Minibinder design against an archaeal Mov34/MPN/PAD-1 family protein

The target was an archaeal protein of the Mov34/MPN/PAD-1 family, possibly a single domain of it. Its site comprised an exposed strand edge, the loop following that strand and a neighboring helix.

Target sequence: MYKIKREVLGAIIEASKNTYPHEFFGVLGGSPGEKIVDELIVVPATYGRNFTLIKSHLIPFDSKMIGTVHSHPSYSSRPSKQDIATFGKMGSIHLIIAYPFNSESFNAFDSKGIKTAIELI

Starting design, a 94-residue minibinder: MARDRTSIAVRLRAPSRSSSSSPGRYRFNVEVTLRRLGADGRPPETERRARYPSVNFRESVRAARRQLERLLRRSGDRREARQLLAILRALLGN

Co-folded model of the target and the binder:
Amino acid sequence: MYKIKREVLGAIIEASKNTYPHEFFGVLGGSPGEKIVDELIVVPATYGRNFTLIKSHLIPFDSKMIGTVHSHPSYSSRPSKQDIATFGKMGSIHLIIAYPFNSESFNAFDSKGIKTAIELI
Amino acid sequence: MARDRTSIAVRLRAPSRSSSSSPGRYRFNVEVTLRRLGADGRPPETERRARYPSVNFRESVRAARRQLERLLRRSGDRREARQLLAILRALLGN
Repeated sequence: MYKIKREVLGAIIEASKNTYPHEFFGVLGGSPGEKIVDELIVVPATYGRNFTLIKSHLIPFDSKMIGTVHSHPSYSSRPSKQDIATFGKMGSIHLIIAYPFNSESFNAFDSKGIKTAIELI
Repeated sequence: MARDRTSIAVRLRAPSRSSSSSPGRYRFNVEVTLRRLGADGRPPETERRARYPSVNFRESVRAARRQLERLLRRSGDRREARQLLAILRALLGN
């Protein structure tokens, strides 16, 4: 089961609030063997689903980039088809945080877009 | 010669020990990381440009922005740095 550091979730919450009504996108960093998300990684991208997907193949990958996070300006954290396509390319753990952007308005998903458990630490 | 691709990222790394009893004081190590995706025949490499401790998210973003601004002044083909700078400005909000 993946775990996420409280500081990282806090940064995701602030980033999502500050970019609203635009979507925030970030890369999740962590220790691969421990399944701990301990970094928020901000990469060059244009925030928008189609253009973000076009640019994601230019993002440098290393072993500490284990997943993604993005925000929805709606109340739904349900992944779109485009979200699931991104998840399949960019690691094993993915978060979607929805308005109003707090610890109760996000969900985690695997690389196939299936909801999965995550623990706040 | 073929142009090297440079990718840049800002990494906000939480401390190895979480302090959940210290509310309002999130501490990050902020790193601006360059990765060169070399021309044919060269492997990719990663460079770290700066490490800067910060006390919260807003301070972390400001530190990263200052370091990217210094990078832009120094040289080069930095389209990705300008894109990232625009994102960092948005992260500071209104």

All structures and outcomes here were computed, and none was checked by experiment.

In the starting model, binder Val10, Leu12 and Ala14 formed backbone hydrogen bonds with target Val42, Leu40 and Asp38. The binder's second helix lay across target Val42 to Tyr47. Each round made replacements in the binder and was compared with the parent sequence, the best design up to that point.

In round 1, Leu12Met was predicted to be tolerated, with no gain. Both residues, in the binder's first strand, made the backbone hydrogen bond to target Leu40. Methionine probably served as a similar nonpolar side chain. The parent sequence stayed.

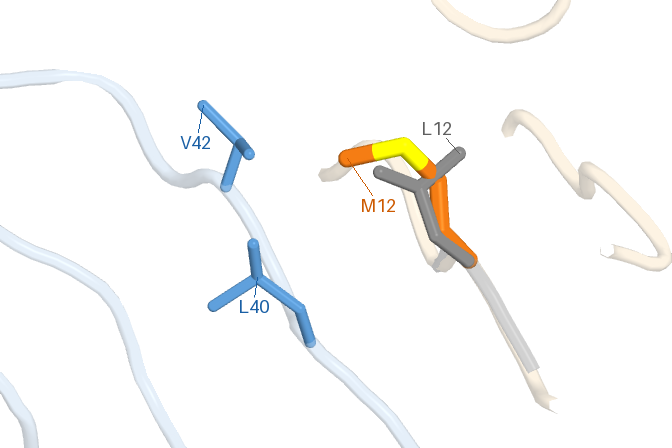
Leu12Met near target Leu40 and Val42, with the old side chain gray, the new one orange and the target's residues blue. Throughout, dashed lines are the polar contacts of just the one model drawn; a bond that most other predictions lack is treated as absent in the text.

Round 2 tested Glu45Arg, and the predicted effect was positive. Neither residue, in the binder's third strand, had a steady target contact, so the contacts did not explain the gain. The charge reversal may have acted at long range or through the binder's own fold. This design became the parent sequence.

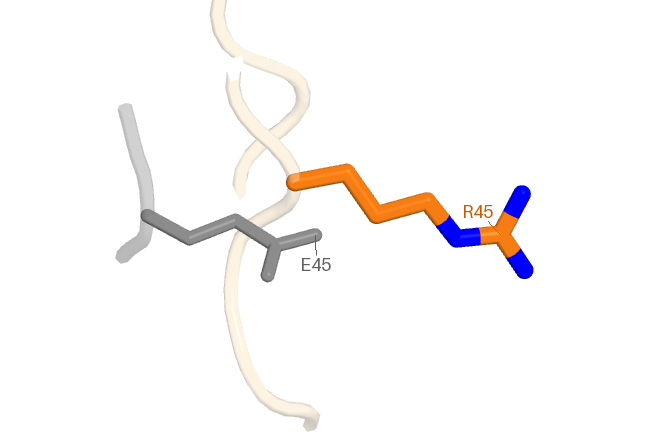
Glu45Arg, with the old binder laid onto the new pose and no target residue close enough to draw.

Leu91Ile, in round 3, made no appreciable difference to the calculation and was not kept. From the second helix, either isomer rested against target Ala15, Phe24 and Val42 and made a backbone hydrogen bond to Asn18. That nonpolar patch apparently accepted both shapes.

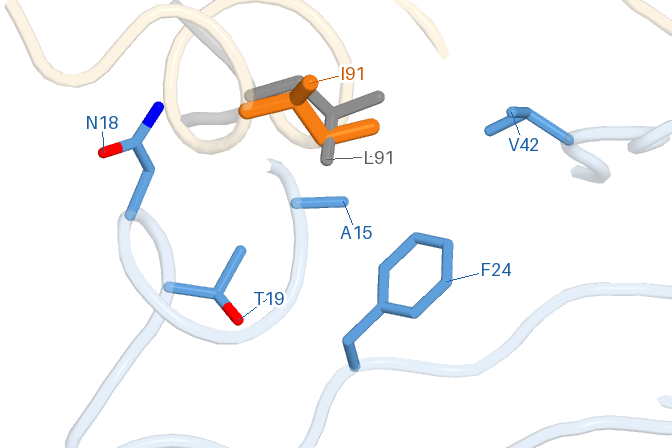
Leu91Ile with target Ala15, Asn18, Thr19, Phe24 and Val42.

In round 4, Leu84Tyr was predicted to destabilize the complex. Leucine, in the second helix, had covered target Val42 and Val43. Tyrosine kept Val42 and reached Pro44 and Leu58 but left Val43, while binder Ile8 and Glu80 lost touch with Pro44. The rigid ring probably fitted this surface less well, and leucine stayed.

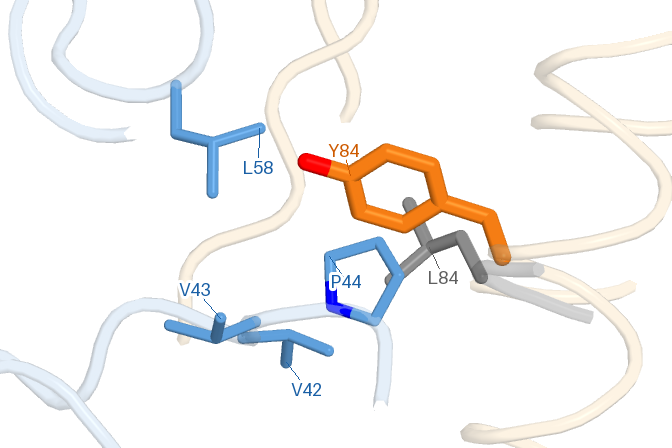
Leu84Tyr with target Val42, Val43, Pro44 and Leu58.

Leu12Gln was strongly disfavored by the calculation in round 5 and was discarded. The backbone bond to target Leu40 survived, but binder Pro15, Ser18 and Tyr26 lost their respective contacts with target Lys5, Glu7 and Arg6. Since methionine had been tolerated, the likely problem was a polar amide in a nonpolar position, which may have unsettled the adjoining loop.

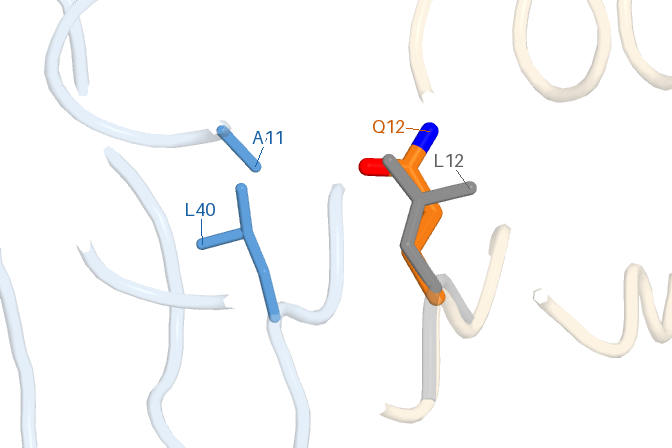
Leu12Gln with target Ala11 and Leu40.

Round 6 combined Leu84Met + Ile87Val, which was predicted to stabilize the complex. Met84 kept target Val42 and Val43 and added Pro44. Along the same helix, Val87 kept target Tyr47 and exchanged Pro44 for Ala45. A flexible chain beside a smaller neighbor may have followed this nonpolar surface more closely, although neither replacement could be credited alone. Both entered the parent sequence.

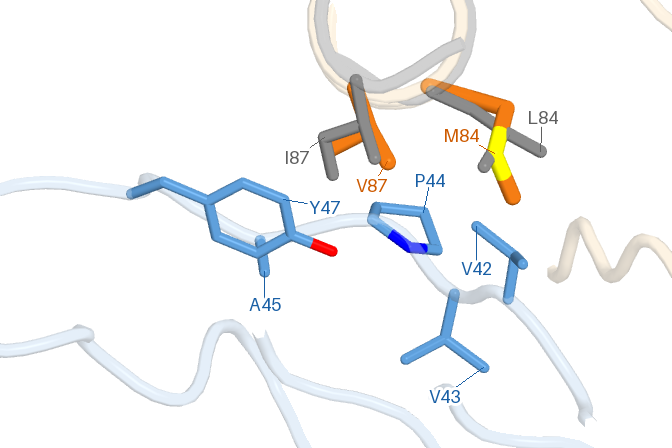
Leu84Met + Ile87Val with target Val42, Val43, Pro44, Ala45 and Tyr47.

For Ile8Val + Ala14Pro, in round 7, the predicted effect was negative. Position 8, in the first strand, only grazed the target with either side chain. Pro14, just past that strand, kept target Lys5 and Glu7 and added Val8, but lost the backbone bond to Asp38, consistent with proline's lack of an amide hydrogen. Binder Pro15 also lost its bond to target Lys5. These losses suggested position 14 as the cause without isolating it, and the pair was dropped.

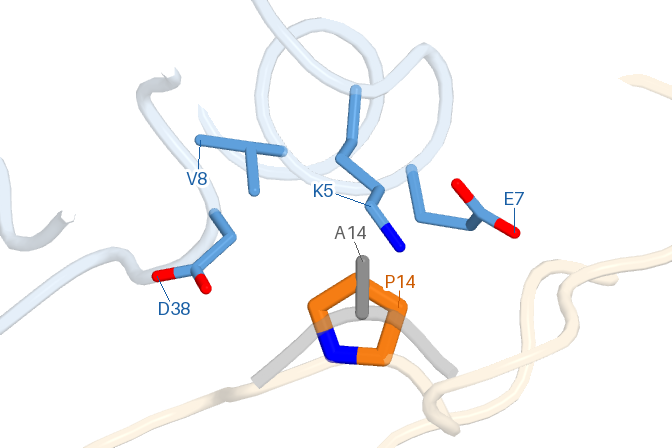
Ala14Pro with target Lys5, Glu7, Val8 and Asp38.

Ser20Thr was computed to be neutral in round 8. This loop position only brushed target Arg6 before and after, so the extra methyl group probably had little to engage. Serine stayed.

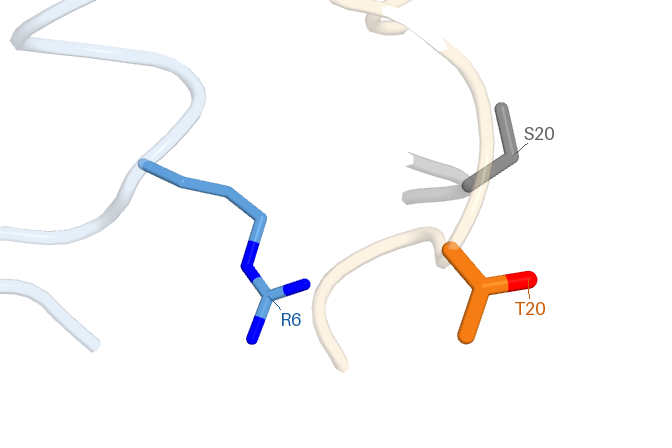
Ser20Thr near target Arg6.

In round 9, Glu80Ala was predicted to be tolerated and left the parent sequence in place. Glutamate, in the second helix, had leaned on target Leu58. Alanine scarcely reached Leu58 or Pro44, while binder Asp4 picked up Leu58. The glutamate contact therefore seemed dispensable.

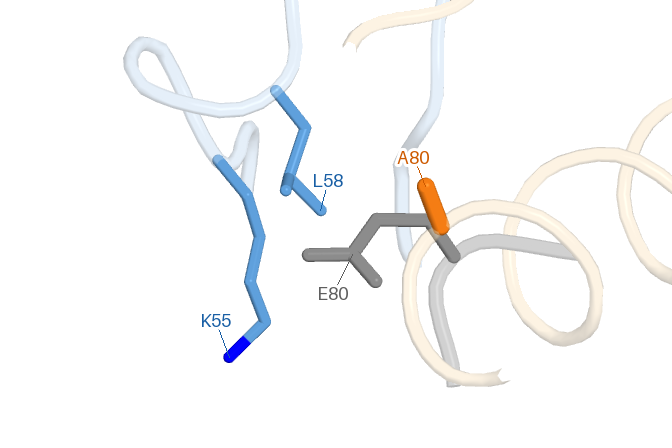
Glu80Ala with target Lys55 and Leu58.

Round 10 tested Arg13Pro + Ala14Val, which was computed to be unfavorable. At the end of the first strand, Pro13 still touched target Glu39 but gave up arginine's salt bridge to it, along with a like-charge approach to Lys64. Val14 kept the backbone bond to target Asp38 but left Lys5, and binder Pro15 and Ser16 lost their bonds to that lysine. The missing charge or an altered loop could each have been responsible. Neither replacement was kept.

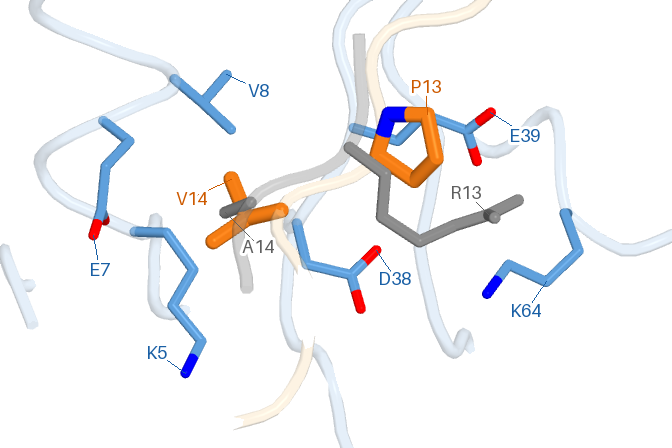
Arg13Pro + Ala14Val with target Lys5, Glu7, Val8, Asp38, Glu39 and Lys64.

The predicted effect of Arg35Tyr, in round 11, was negligible. Arginine, in the second strand, had only skimmed target Pro60 and Phe61, whereas tyrosine settled against Pro60. Aromatic rings often suit proline, but this contact brought no computed gain, and arginine stayed.

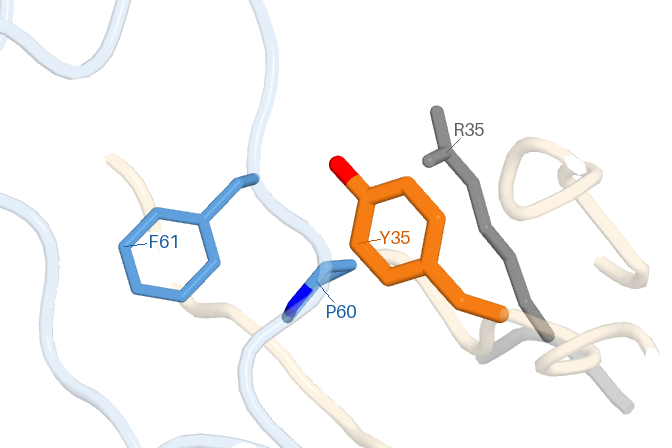
Arg35Tyr with target Pro60 and Phe61.

In round 12, Arg27Gln was neither favored nor disfavored by the calculation. Glutamine, in a binder loop, met target Glu7 more fully than arginine had, but binder Pro15 and Tyr26 lost contact with Glu7, and Tyr26 with Arg6 too. These changes may have offset each other. The parent sequence was retained.

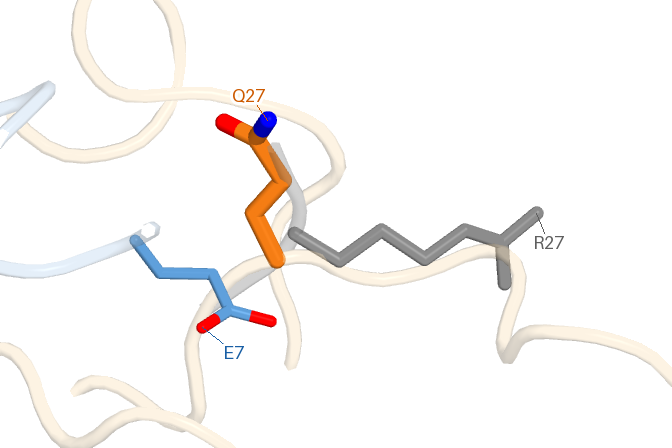
Arg27Gln beside target Glu7.

Arg11Lys, in round 13, was predicted to be tolerated but no better, and was not adopted. Like arginine at this first-strand position, lysine lay against target Glu39 and Ile41 and formed a salt bridge with Asp62, although the bridge to Glu39 disappeared. A long, positive side chain seemed sufficient between these acidic residues.

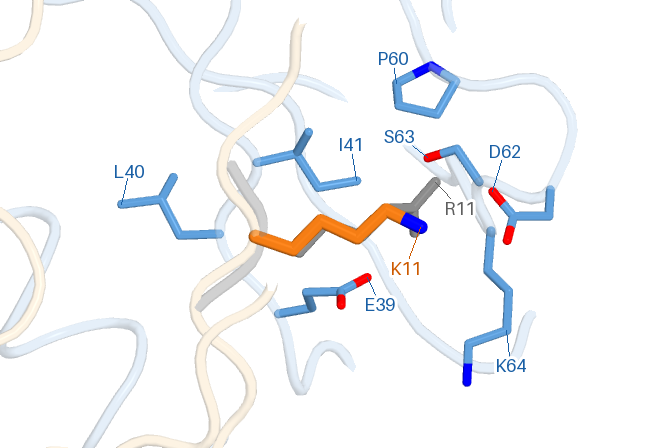
Arg11Lys with target Glu39, Leu40, Ile41, Pro60, Asp62, Ser63 and Lys64.

Round 14 brought Leu12Tyr + Met84Tyr, which was predicted to be highly damaging. Tyr12 kept the backbone bond to target Leu40 and added contact with Ala11, while Tyr84 held Val42 and Pro44 but again missed Val43. The binder shifted, and its Arg11, Tyr26 and Phe28 lost their respective close contacts with target Glu39, Gly10 and Ala11. The rings may have crowded the interface. Tyr84 had already been disfavored alone, so the share due to Tyr12 remained uncertain. The pair was discarded.

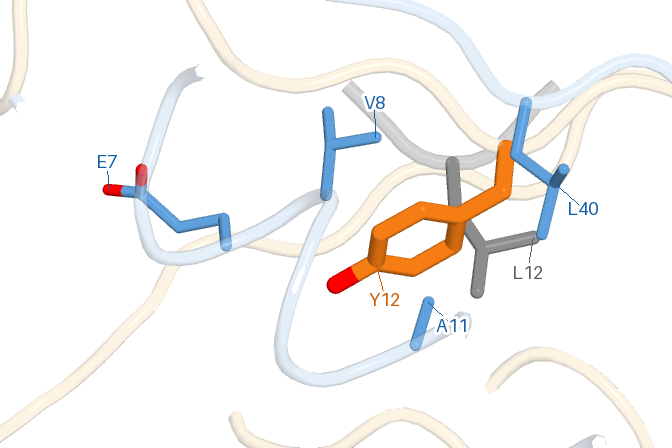
Leu12Tyr with target Glu7, Val8, Ala11 and Leu40.

Leu92Asn left the prediction essentially unchanged in round 15 and was not kept. Both residues, near the end of the second helix, had only marginal contact with target Asn18, which probably explained why polarity mattered little there.

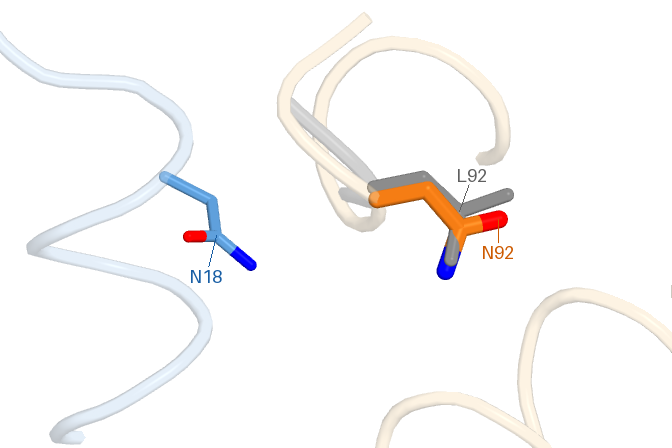
Leu92Asn near target Asn18.

In round 16, Met84Val was disfavored by the calculation. Methionine had spanned target Val42, Val43 and Pro44, but valine reached only Pro44, although binder Val87 picked up Val42. Valine was probably too short, and its branching also suits a helix less well. Methionine stayed.

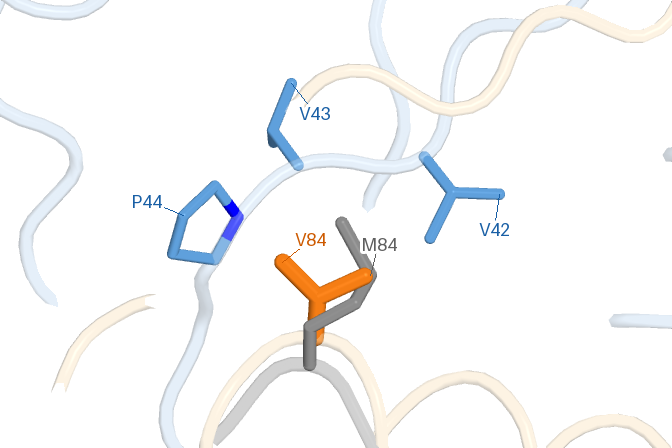
Met84Val with target Val42, Val43 and Pro44.

The best design overall came from round 6 and carried Glu45Arg + Leu84Met + Ile87Val. It was favored over the starting design, and its interface was predicted with confidence.

Final design: MARDRTSIAVRLRAPSRSSSSSPGRYRFNVEVTLRRLGADGRPPRTERRARYPSVNFRESVRAARRQLERLLRRSGDRREARQMLAVLRALLGN

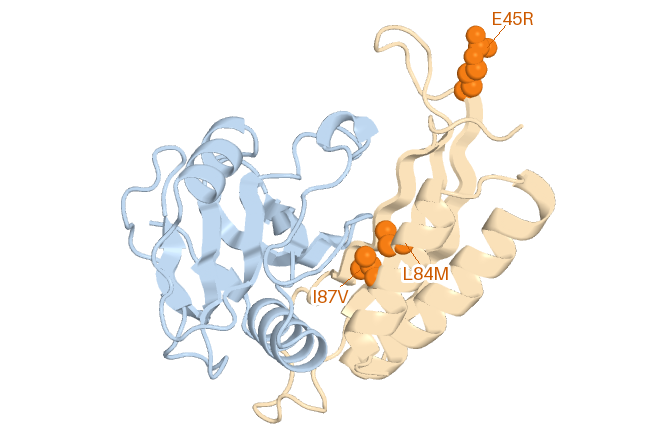
The whole final complex, with the target pale blue, the binder pale orange and the side chains that differ from the start as orange spheres.

For this target, the predictions favored a binder strand paired with target Asp38, Leu40 and Val42, followed by a loop bonded to Lys5. Along that strand they favored arginine or lysine at binder position 11, facing target Glu39 and Asp62, and leucine or methionine at 12. Arg13 and Ala14 were best left in place, though their replacements were only tested in pairs.

On the second helix, the calculations favored a long, flexible, nonpolar residue at binder position 84 that reached target Val43, best as Met84 together with Val87. Either leucine or isoleucine at 91 suited target Ala15, Phe24 and Val42. Binder Tyr26, Phe28 and Phe57 covered the target's helix but were never varied. Arg45 was favored without a direct contact, while the replacements at binder positions 20, 27, 35, 80 and 92 mattered little. The predictions argued against glutamine at 12, tyrosine or valine at 84 and, less certainly, tyrosine at 12 or proline at 13 or 14.